# Designing an antibody Fv against ApaG

The target is the Co2+/Mg2+ efflux protein ApaG from Alteromonadaceae.

Target sequence: MQTTSDIVIEVNTQFIGQHTGDNVIRYAFTYHITMTNIGLEPLQLRNRYWLITDGNGDTQEVSGAGVVGEEPVIAPDESFEYRSGAVLDTPVGTMQGHYEFEFKDGTLFKAPINVFSLAVANALN

Starting Fv, with heavy (HC) and light (LC) chains each numbered sequentially: VH: DVQLQESGPGLVKPSQSLSLTCTVTGYSITSGHSWNWIRQFPGNELEWMGYIKYDGGTNYNPSLKSRISITRDTSKNQFFLQLNPVTTEDTATYYCARGDDYLLDFDYWGQGTLVTVSA VL: DIKMTQSPSLMSASPGEKVTMTCSASSSIQNIYWYQQKPRSSPKPWIYLTILLASGVPARFSGSGSGTSYSLTISSMEAEDAATYYCQQTNNSPFTFGAGTKLEIK

This is the structural model for those sequences.
């Protein structure tokens, strides 16, 4: 395990709809994150960072405190789940980034989120 | 279908406590979602006050944190607002609303109840 | 707190006109939500996740934007569209609303 492996991050995505406005089609997805603390100490989620890349290579960056309005404390062997949404200008794209967690003593570390895809089920098969 | 309805006194005196009830039908408040209080002032400004989640966890607007309490009675499928003490600036229409505990948009709202804080 | 600024505060449109109203966030947010409110009624969900129409919302409505700049558009105004529209962010607590755009039929 690498130095940031106290949190296991699982991701599931779903295409939920599209809309045409101003002669442009946009695509909405949800992503469901499960964060599991496999370490020995409680960890508090403090910040998130996302890099969102669409099928044209255009990027959007998102950062902020916590997730879904919360900065949860995740105890050893416990999980926190949340779901959020992303909108792309293309039917396929990717997300990647990191969370920043805080130990009880105030030490911070970044938990990377491996790149994952957002895709309409039958896009360009 | 999910329905929310606010109830409680429409008149409260300054320095007293405001207590409201939201009664939920068509969905158990322990099955999911966040259960929110939102108020609308006489000038139409909306303010999110806070929620209680399906698991009992709460989150409050920092502007209210010393005065607000949101609780629930799961056997009656109800959740409650307490705001103490109140001033005339707390005069507003109070709504309860269900939030998506993932997307956090407010998909069902009660009809609202006007609370006037006056001597 | 993330401040949501709606513009204009009041507008009117004739039937058939294209209507666009805007909502600006004081810092970058991921998505915006829109609510429609008519007099003596509670707000109704209208647009969620920036672009998706809530159940029962007519197809003439659309949402767009990213970062700090978002809009709601009506492709062709109808009398029933006269209402106040509020935007909202849920990127950070506290969740905040714009002051509203009141849309009147001419």
């Amino acid at each position: 395990m690498q130095t940031t492996s106290d949190i296991v991050i699982e991701v599931n995505t779903q295409f939920i709809g599209q809309h045409t406005g101003d002669n442009v089609i946009r695509y909405a997805f949800t992503y469901h994150i499960t964060m599991t603390n496999i370490g020995l100490e409680p960890l508090q989620l403090r910040n998130r960072y996302w890099l969102i890349t669409d099928g044209n290579g255009d990027t959007q960056e998102v950062s902020g405190a916590g997730v879904v309005g919360e900065e949860p404390v995740i105890a050893p062997d416990e999980s926190f789940e949340y779901r959020s949404g992303a909108v792309l200008d293309t039917p396929v794209g990717t997300m990647q980034g990191h969370y920043e967690f805080e130990f009880k003593d105030g030490t911070l570390f970044k938990a990377p989120i491996n790149v994952f895809s957002l895709a309409v089920a039958n896009a360009l098969n | 279908d999910v329905q929310l309805q606010e109830s409680g006194p429409g008149l409260v005196k300054p320095s007293q406590s405001l207590s409201l009830t939201c009664t939920v039908t068509g969905y158990s408040i322990t099955s999911g979602h966040s259960w929110n209080w939102i108020r609308q002032f006489p000038g139409n400004e909306l303010e999110w006050m806070g929620y209680i989640k399906y698991d009992g966890g709460t989150n409050y607007n920092p502007s209210l944190k010393s005065r607000i309490s949101i609780t629930r009675d799961t056997s009656k499928n109800q959740f409650f607002l307490q705001l103490n003490p109140v001033t005339t600036e707390d005069t507003a229409t109070y709504y309860c609303a269900r939030g998506d505990d993932y997307l956090l948009d407010f998909d069902y709202w009660g009809q609202g109840t006007l609370v006037t804080v006056s001597a | 707190d993330i401040k949501m600024t709606q513009s204009p505060s009041l507008m009117s449109a004739s039937p058939g006109e294209k209507v666009t109203m805007t909502c600006s966030a004081s810092s970058s947010i991921q998505n915006i939500y829109w609510y429609q409110q008519k007099p003596r009624s509670s707000p109704k969900p209208w647009i969620y996740l920036t672009i998706l129409l809530a159940s029962g919302v007519p197809a003439r409505f659309s949402g767009s934007g990213s970062g700090t700049s978002y809009s709601l558009t009506i492709s062709s105004m109808e009398a029933e569209d006269a209402a106040t529209y509020y935007c909202q962010q849920t990127n950070n607590s506290p969740f905040t609303f714009g002051a509203g755009t009141k849309l009147e039929i001419k």

However plausible they look, all structures and binding effects here are predictions, not measurements.

## Variant 1

Problem: How does HC L104G/LC L52D compare with the starting design, the first baseline?

Solution: Predicted binding is greatly reduced, so the baseline stays. HC L104 rests against target V68, and LC L52 covers target I16, G17 and A28. The variant has no reliable pose to inspect, but glycine removes a side chain and aspartate brings charge to a nonpolar patch, so either could be costly.

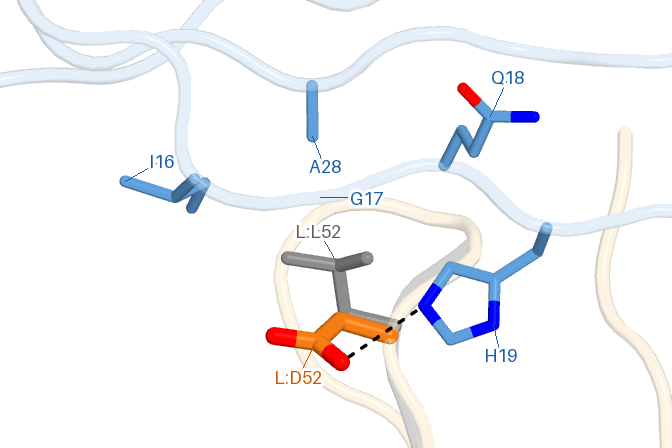
LC L52D near target I16, G17 and A28, with the old side chain gray, the new one orange and target residues blue. Each close-up shows one of several predicted models, with close polar atoms joined by dashes; the discussion ignores those that don't recur across predictions.

## Variant 2

Problem: What does LC I51F/N91Q do to the baseline?

Solution: It underperforms badly in silico and is dropped. LC I51 nestles among target H19, R26, Y27, A28 and V87, while LC N91 hydrogen-bonds to target R48. Both replacements are larger and may not fit, though the variant's placement is too uncertain to tell.

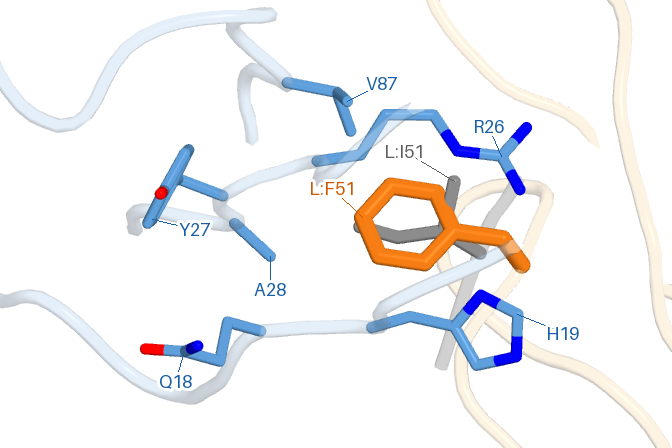
LC I51F among target H19, R26, Y27, A28 and V87.

## Variant 3

Problem: How does HC Y102E/LC L52H fare?

Solution: The pair is expected to reduce affinity and is not kept. HC Y102 lies against target Y82 and R83; glutamate retains only Y82 and forms no salt bridge with the arginine. LC H52 touches target I16 and hydrogen-bonds to its backbone, but gives up G17 and A28. The new bond may not repay the lost packing.

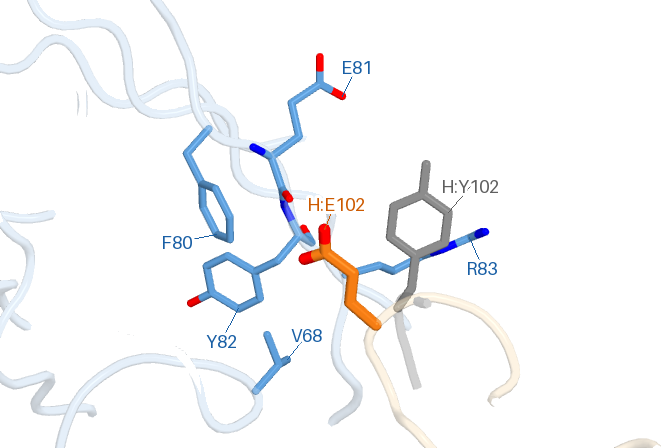
HC Y102E near target Y82 and R83.

## Variant 4

Problem: What follows from HC Y102N/LC Q30D?

Solution: This variant is far inferior by the score and is discarded. LC Q30 normally hydrogen-bonds to target Y31 and the G85 backbone while leaning on V62. Now the pose shifts: LC D30 meets target H19 and the T20 backbone, and HC N102 trades target Y82 and R83 for Q60. HC L104 also leaves target V68, and LC L49 leaves target G85. Aspartate may be too short to replace glutamine as an anchor.

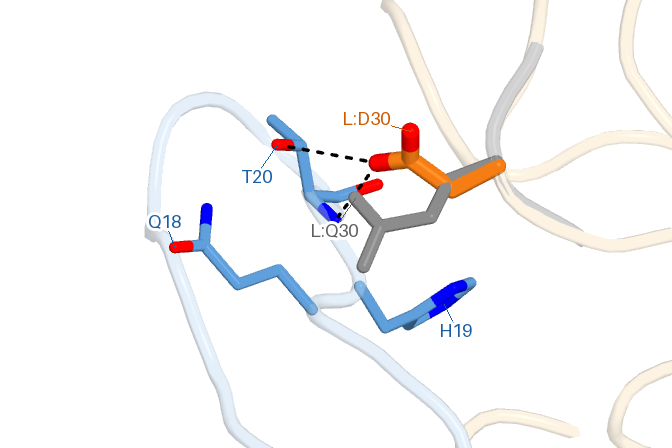
LC Q30D near target Q18, H19 and T20, with the old binder laid onto the new pose.

## Variant 5

Problem: What is the effect of HC L104F/LC I51P?

Solution: The mutations are predicted to diminish binding sharply, and the baseline stands. No dependable pose emerges. Phenylalanine might crowd target V68, where HC L104 sits, and proline might distort CDR-L2 and forfeit the packing of LC I51 between target H19 and V87.

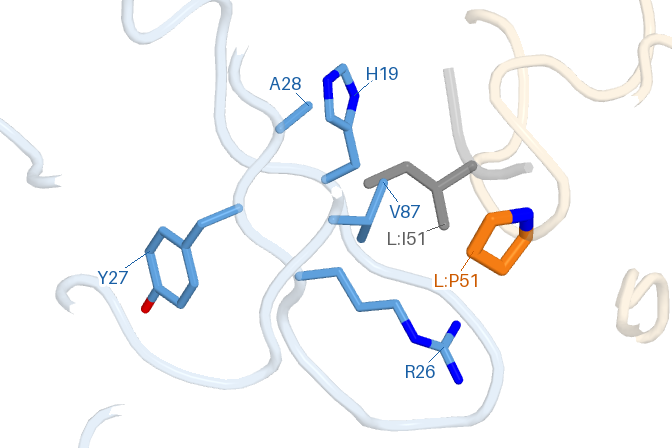
LC I51P beside target H19, R26, Y27, A28 and V87.

## Variant 6

Problem: How does LC L49N/L52S change predicted binding?

Solution: Predicted binding is strongly reduced, so both leucines stay. LC N49 still touches target G85. LC S52, however, abandons target I16, G17 and A28 to hydrogen-bond with H19, which loses its contact with LC S62. Uncovering the nonpolar patch is a likely cost.

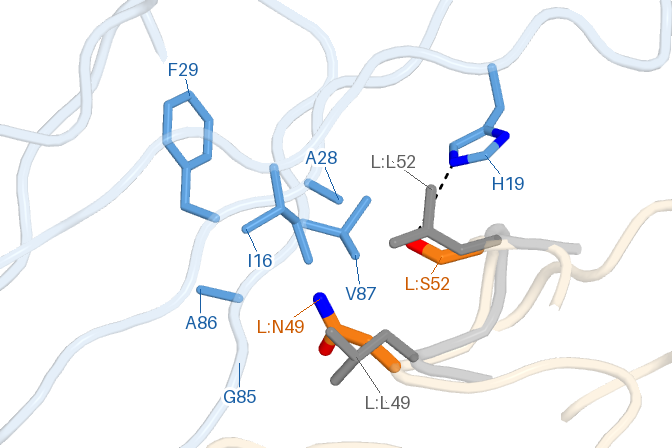
LC L49N/L52S near target I16, H19, A28 and G85.

## Variant 7

Problem: What happens with LC L49S/L52M?

Solution: The variant underperforms in silico and is set aside. LC M52 keeps target G17 and A28 but misses I16. LC S49 loses target G85 and only grazes I16 and V87, while LC S62 again parts from target H19. Methionine preserves some of leucine's nonpolar cover, which may explain why the setback is milder than in variant 6.

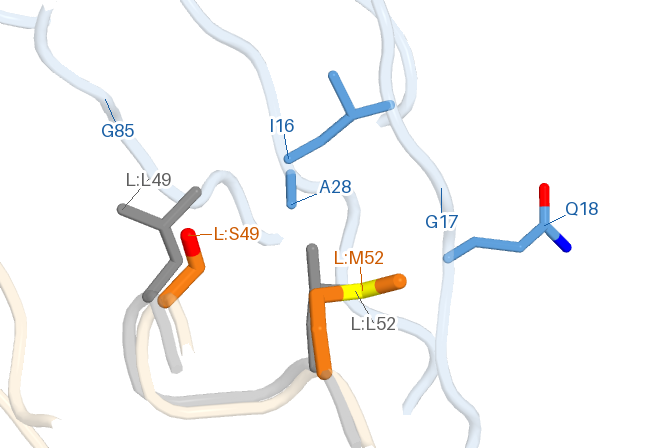
LC L49S/L52M near target I16, G17, A28 and G85.

## Variant 8

Problem: Where does LC N31D/S93N stand against the baseline?

Solution: Predicted binding is improved, and this becomes the baseline. LC D31 loses asparagine's hydrogen bond to the target G85 backbone and just brushes that residue. LC N93 sits against target G69, as serine did. The backbone of LC I29 gains a hydrogen bond to target Q60, so a subtle loop adjustment may help, but the contacts at the mutated sites do not explain the gain.

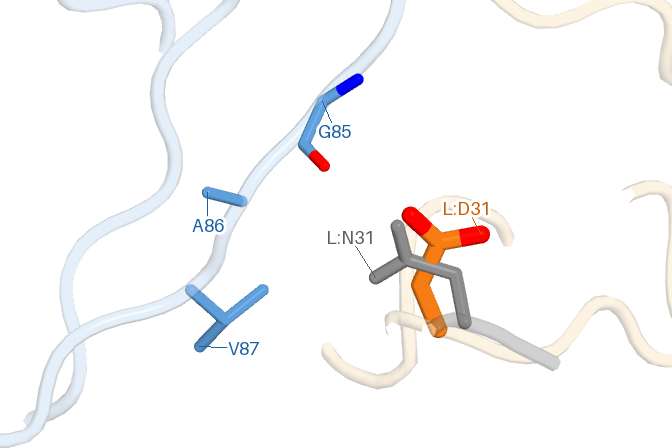
LC N31D beside target G85, A86 and V87.

## Variant 9

Problem: What does HC Y51K/LC I51T bring?

Solution: It is expected to reduce affinity and is not adopted. HC K51 replaces tyrosine's hydrogen bond to target E70 with a salt bridge and also bonds to the V68 backbone. The smaller LC T51 keeps only target R26 from isoleucine's broad footprint.

The pose shifts. HC K53 gains packing with target E70, LC L49 reaches target V87, and the LC Q30 backbone takes over the target Q60 bond from LC I29. Meanwhile, LC K18 loses its salt bridge to target D22, and LC Q30 its bond to target Y31. The losses apparently outweigh the new charge pairing.

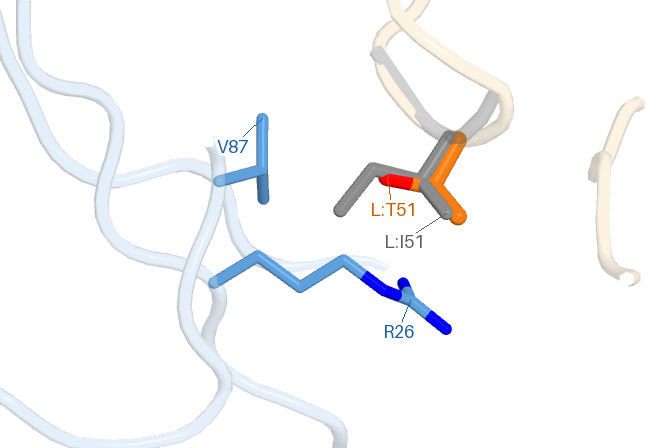
LC I51T near target R26 and V87, with the old binder laid onto the new pose.

## Variant 10

Problem: How does HC D101E/LC L53H compare?

Solution: Predicted binding is essentially unchanged, and the baseline is retained. Neither acid at HC 101 makes lasting contact with the target. LC H53 lies against target H19, which leucine only skims in the baseline, but this extra contact seems to add little.

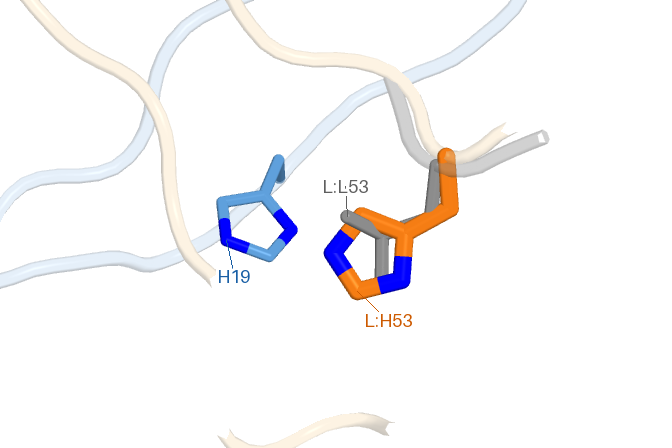
LC L53H next to target H19.

## Variant 11

Problem: What comes of HC Y102D/LC Q30L?

Solution: The pair is inferior by the score and is dropped. HC D102 hardly reaches target R83, against which tyrosine packs. LC L30 nestles against target Y31, I52 and V62, and LC L49 picks up target A28. Leucine, however, cannot make glutamine's hydrogen bonds to target Y31 and the G85 backbone, which may matter more than the added packing.

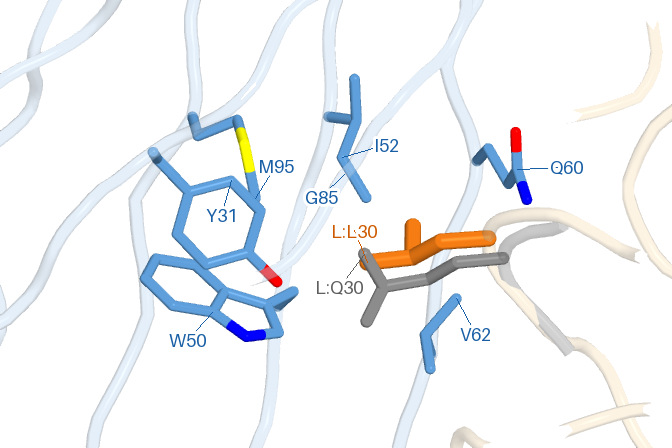
LC Q30L among target Y31, I52, V62 and G85.

## Variant 12

Problem: What is the result of LC L53F/N93K?

Solution: The variant is predicted to diminish binding severely and is not carried forward. LC F53 presses on target H19 more than leucine does, and LC K93 meets target G69 just as asparagine does. These contacts do not account for so large a drop.

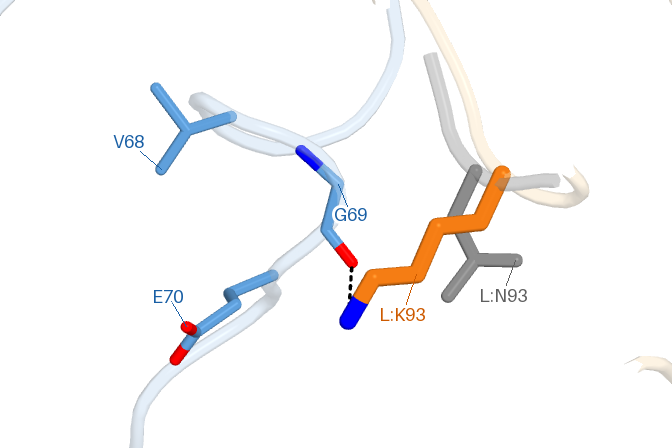
LC N93K near target V68, G69 and E70.

## Variant 13

Problem: How does HC Y102I/LC I29H perform?

Solution: It roughly ties the baseline in silico and does not replace it. HC I102 keeps target R83 and adds T30. LC H29 loses the backbone bond to target Q60 and scarcely touches V62. The LC N91 backbone exchanges its bond to target R48 for bonds to the V68 and G69 backbone, while LC F95 leaves target G69. Gains and losses may cancel.

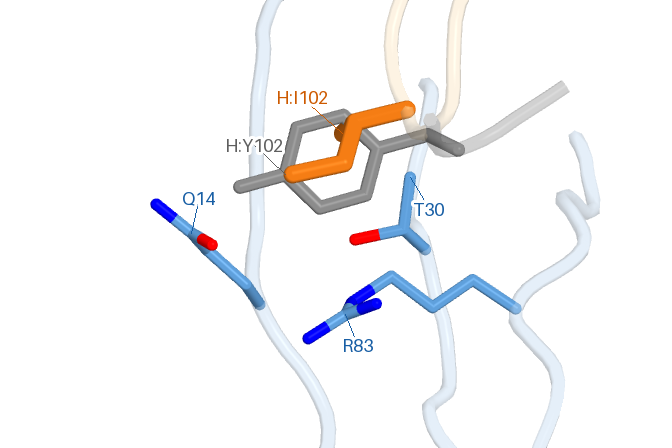
HC Y102I near target T30 and R83.

## Variant 14

Problem: What does LC I29L/N91H do?

Solution: It is predicted to boost binding and becomes the baseline. LC L29 preserves the backbone bond to target Q60. LC H91 keeps its backbone bond to target R48, adds backbone bonds with V68 and G69, and hydrogen-bonds to S84. LC L49 also gains target A28. The V68 and G69 bonds appear in variant 13 without net benefit, so holding them together with the others may be what counts. Neither mutation is tested alone.

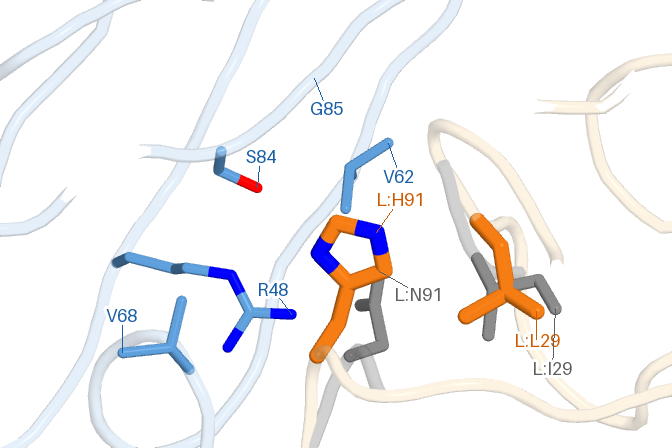
LC I29L/N91H near target R48, V62, V68 and S84.

## Variant 15

Problem: How does HC Y102L/LC L49I measure up?

Solution: Expected affinity is about the same, so the baseline holds. HC L102 packs against target R83 as tyrosine does. LC I49 swaps leucine's firm contact with target I16, A28 and G85 for glancing touches along A28–T30 and G85–V87, and HC L104 loses target V68. Both mutated positions seem to tolerate another hydrophobic shape.

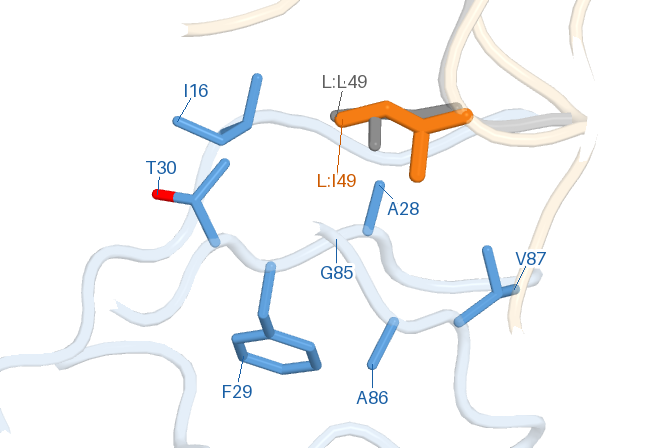
LC L49I near target I16, A28, G85 and V87.

## Variant 16

Problem: What is the outcome of HC L103Y/LC Q30L?

Solution: Predicted binding is reduced, and neither mutation is kept. HC Y103 contacts target T30 in place of leucine's S84. LC L30 again packs against target Y31, I52 and V62 while giving up glutamine's hydrogen bonds. A setback with a different partner mutation from variant 11 strengthens the suspicion that those bonds matter.

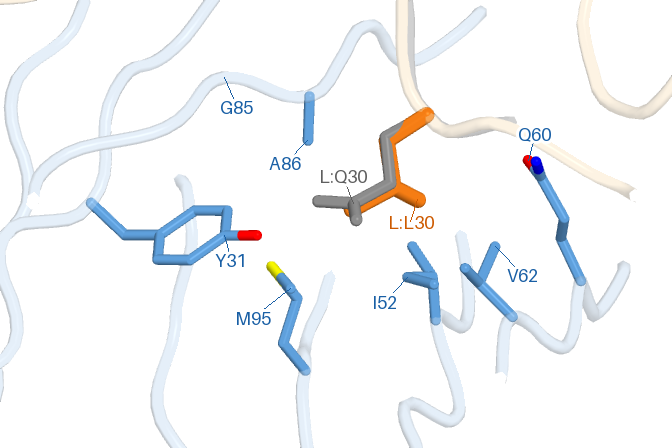
LC Q30L surrounded by target Y31, I52, V62 and G85.

## Variant 17

Problem: How does HC G57S/LC D31Y fare?

Solution: It outperforms the baseline in silico and replaces it. HC 57 has no persistent target contact as either glycine or serine. Whereas LC D31 only skims target G85–V87, tyrosine lies against G85 and hydrogen-bonds to S84. LC Q30 gains target I52, although LC L49 loses target A28 and LC F95 loses target G69. A ring suits the exposed backbone at a glycine, making tyrosine the likelier contributor, but its effect is not isolated.

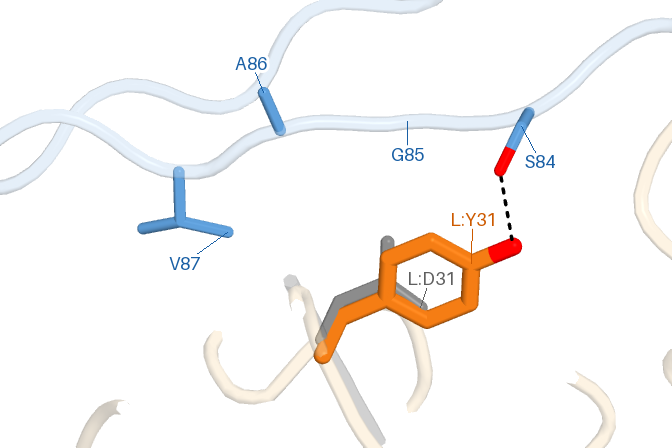
LC D31Y beside target S84, G85, A86 and V87.

## What this target wants from a binder

Variant 17 is the best design, with a confidently modelled interface and predicted binding greatly improved over the start. It carries HC G57S and LC I29L/N31Y/N91H/S93N.

Final sequence: VH: DVQLQESGPGLVKPSQSLSLTCTVTGYSITSGHSWNWIRQFPGNELEWMGYIKYDGSTNYNPSLKSRISITRDTSKNQFFLQLNPVTTEDTATYYCARGDDYLLDFDYWGQGTLVTVSA VL: DIKMTQSPSLMSASPGEKVTMTCSASSSLQYIYWYQQKPRSSPKPWIYLTILLASGVPARFSGSGSGTSYSLTISSMEAEDAATYYCQQTHNNPFTFGAGTKLEIK

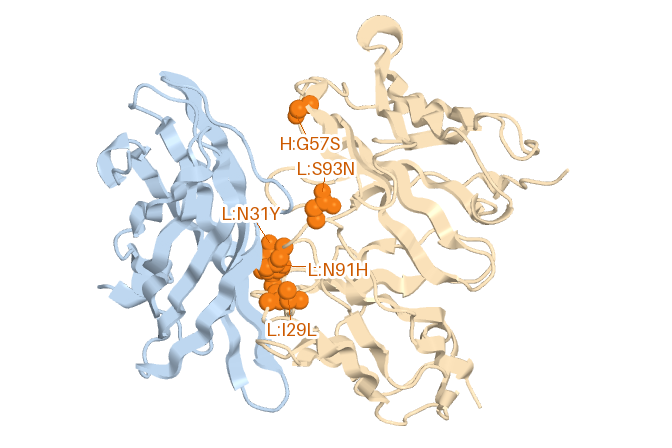
The final complex, with the target pale blue, the binder pale orange and side chains that differ from the start as orange spheres.

The predictions favor an interface carried largely by the light chain, although paired mutations make each position's role an inference. In CDR-L2, they favor branched hydrophobic side chains: LC I51 against target H19, R26–A28 and V87, LC L52 over target I16, G17 and A28, and leucine or isoleucine at LC 49.

Elsewhere they favor well-placed hydrogen bonds. LC Q30 links target Y31 to the G85 backbone, and LC Y31 combines packing on target G85 with a bond to S84. In the final model, LC H91 pairs with the target V68 and G69 backbone, LC N92 bonds to target R48, and LC N93 rests on target G69. Target E70 is met by HC Y51 and K53, and target D22 by LC K18, though these salt bridges are never tested directly.

HC 102 appears to accept tyrosine, isoleucine or leucine, whereas every variant with an acid or asparagine there does worse. The predictions also argue against replacing LC Q30, I51, L52 or HC L104, putting small polar residues at LC 49, or combining LC L53F with N93K. Above all, they disfavor trading broad nonpolar packing for an isolated polar contact, or the hydrogen bonds of LC Q30 for extra packing.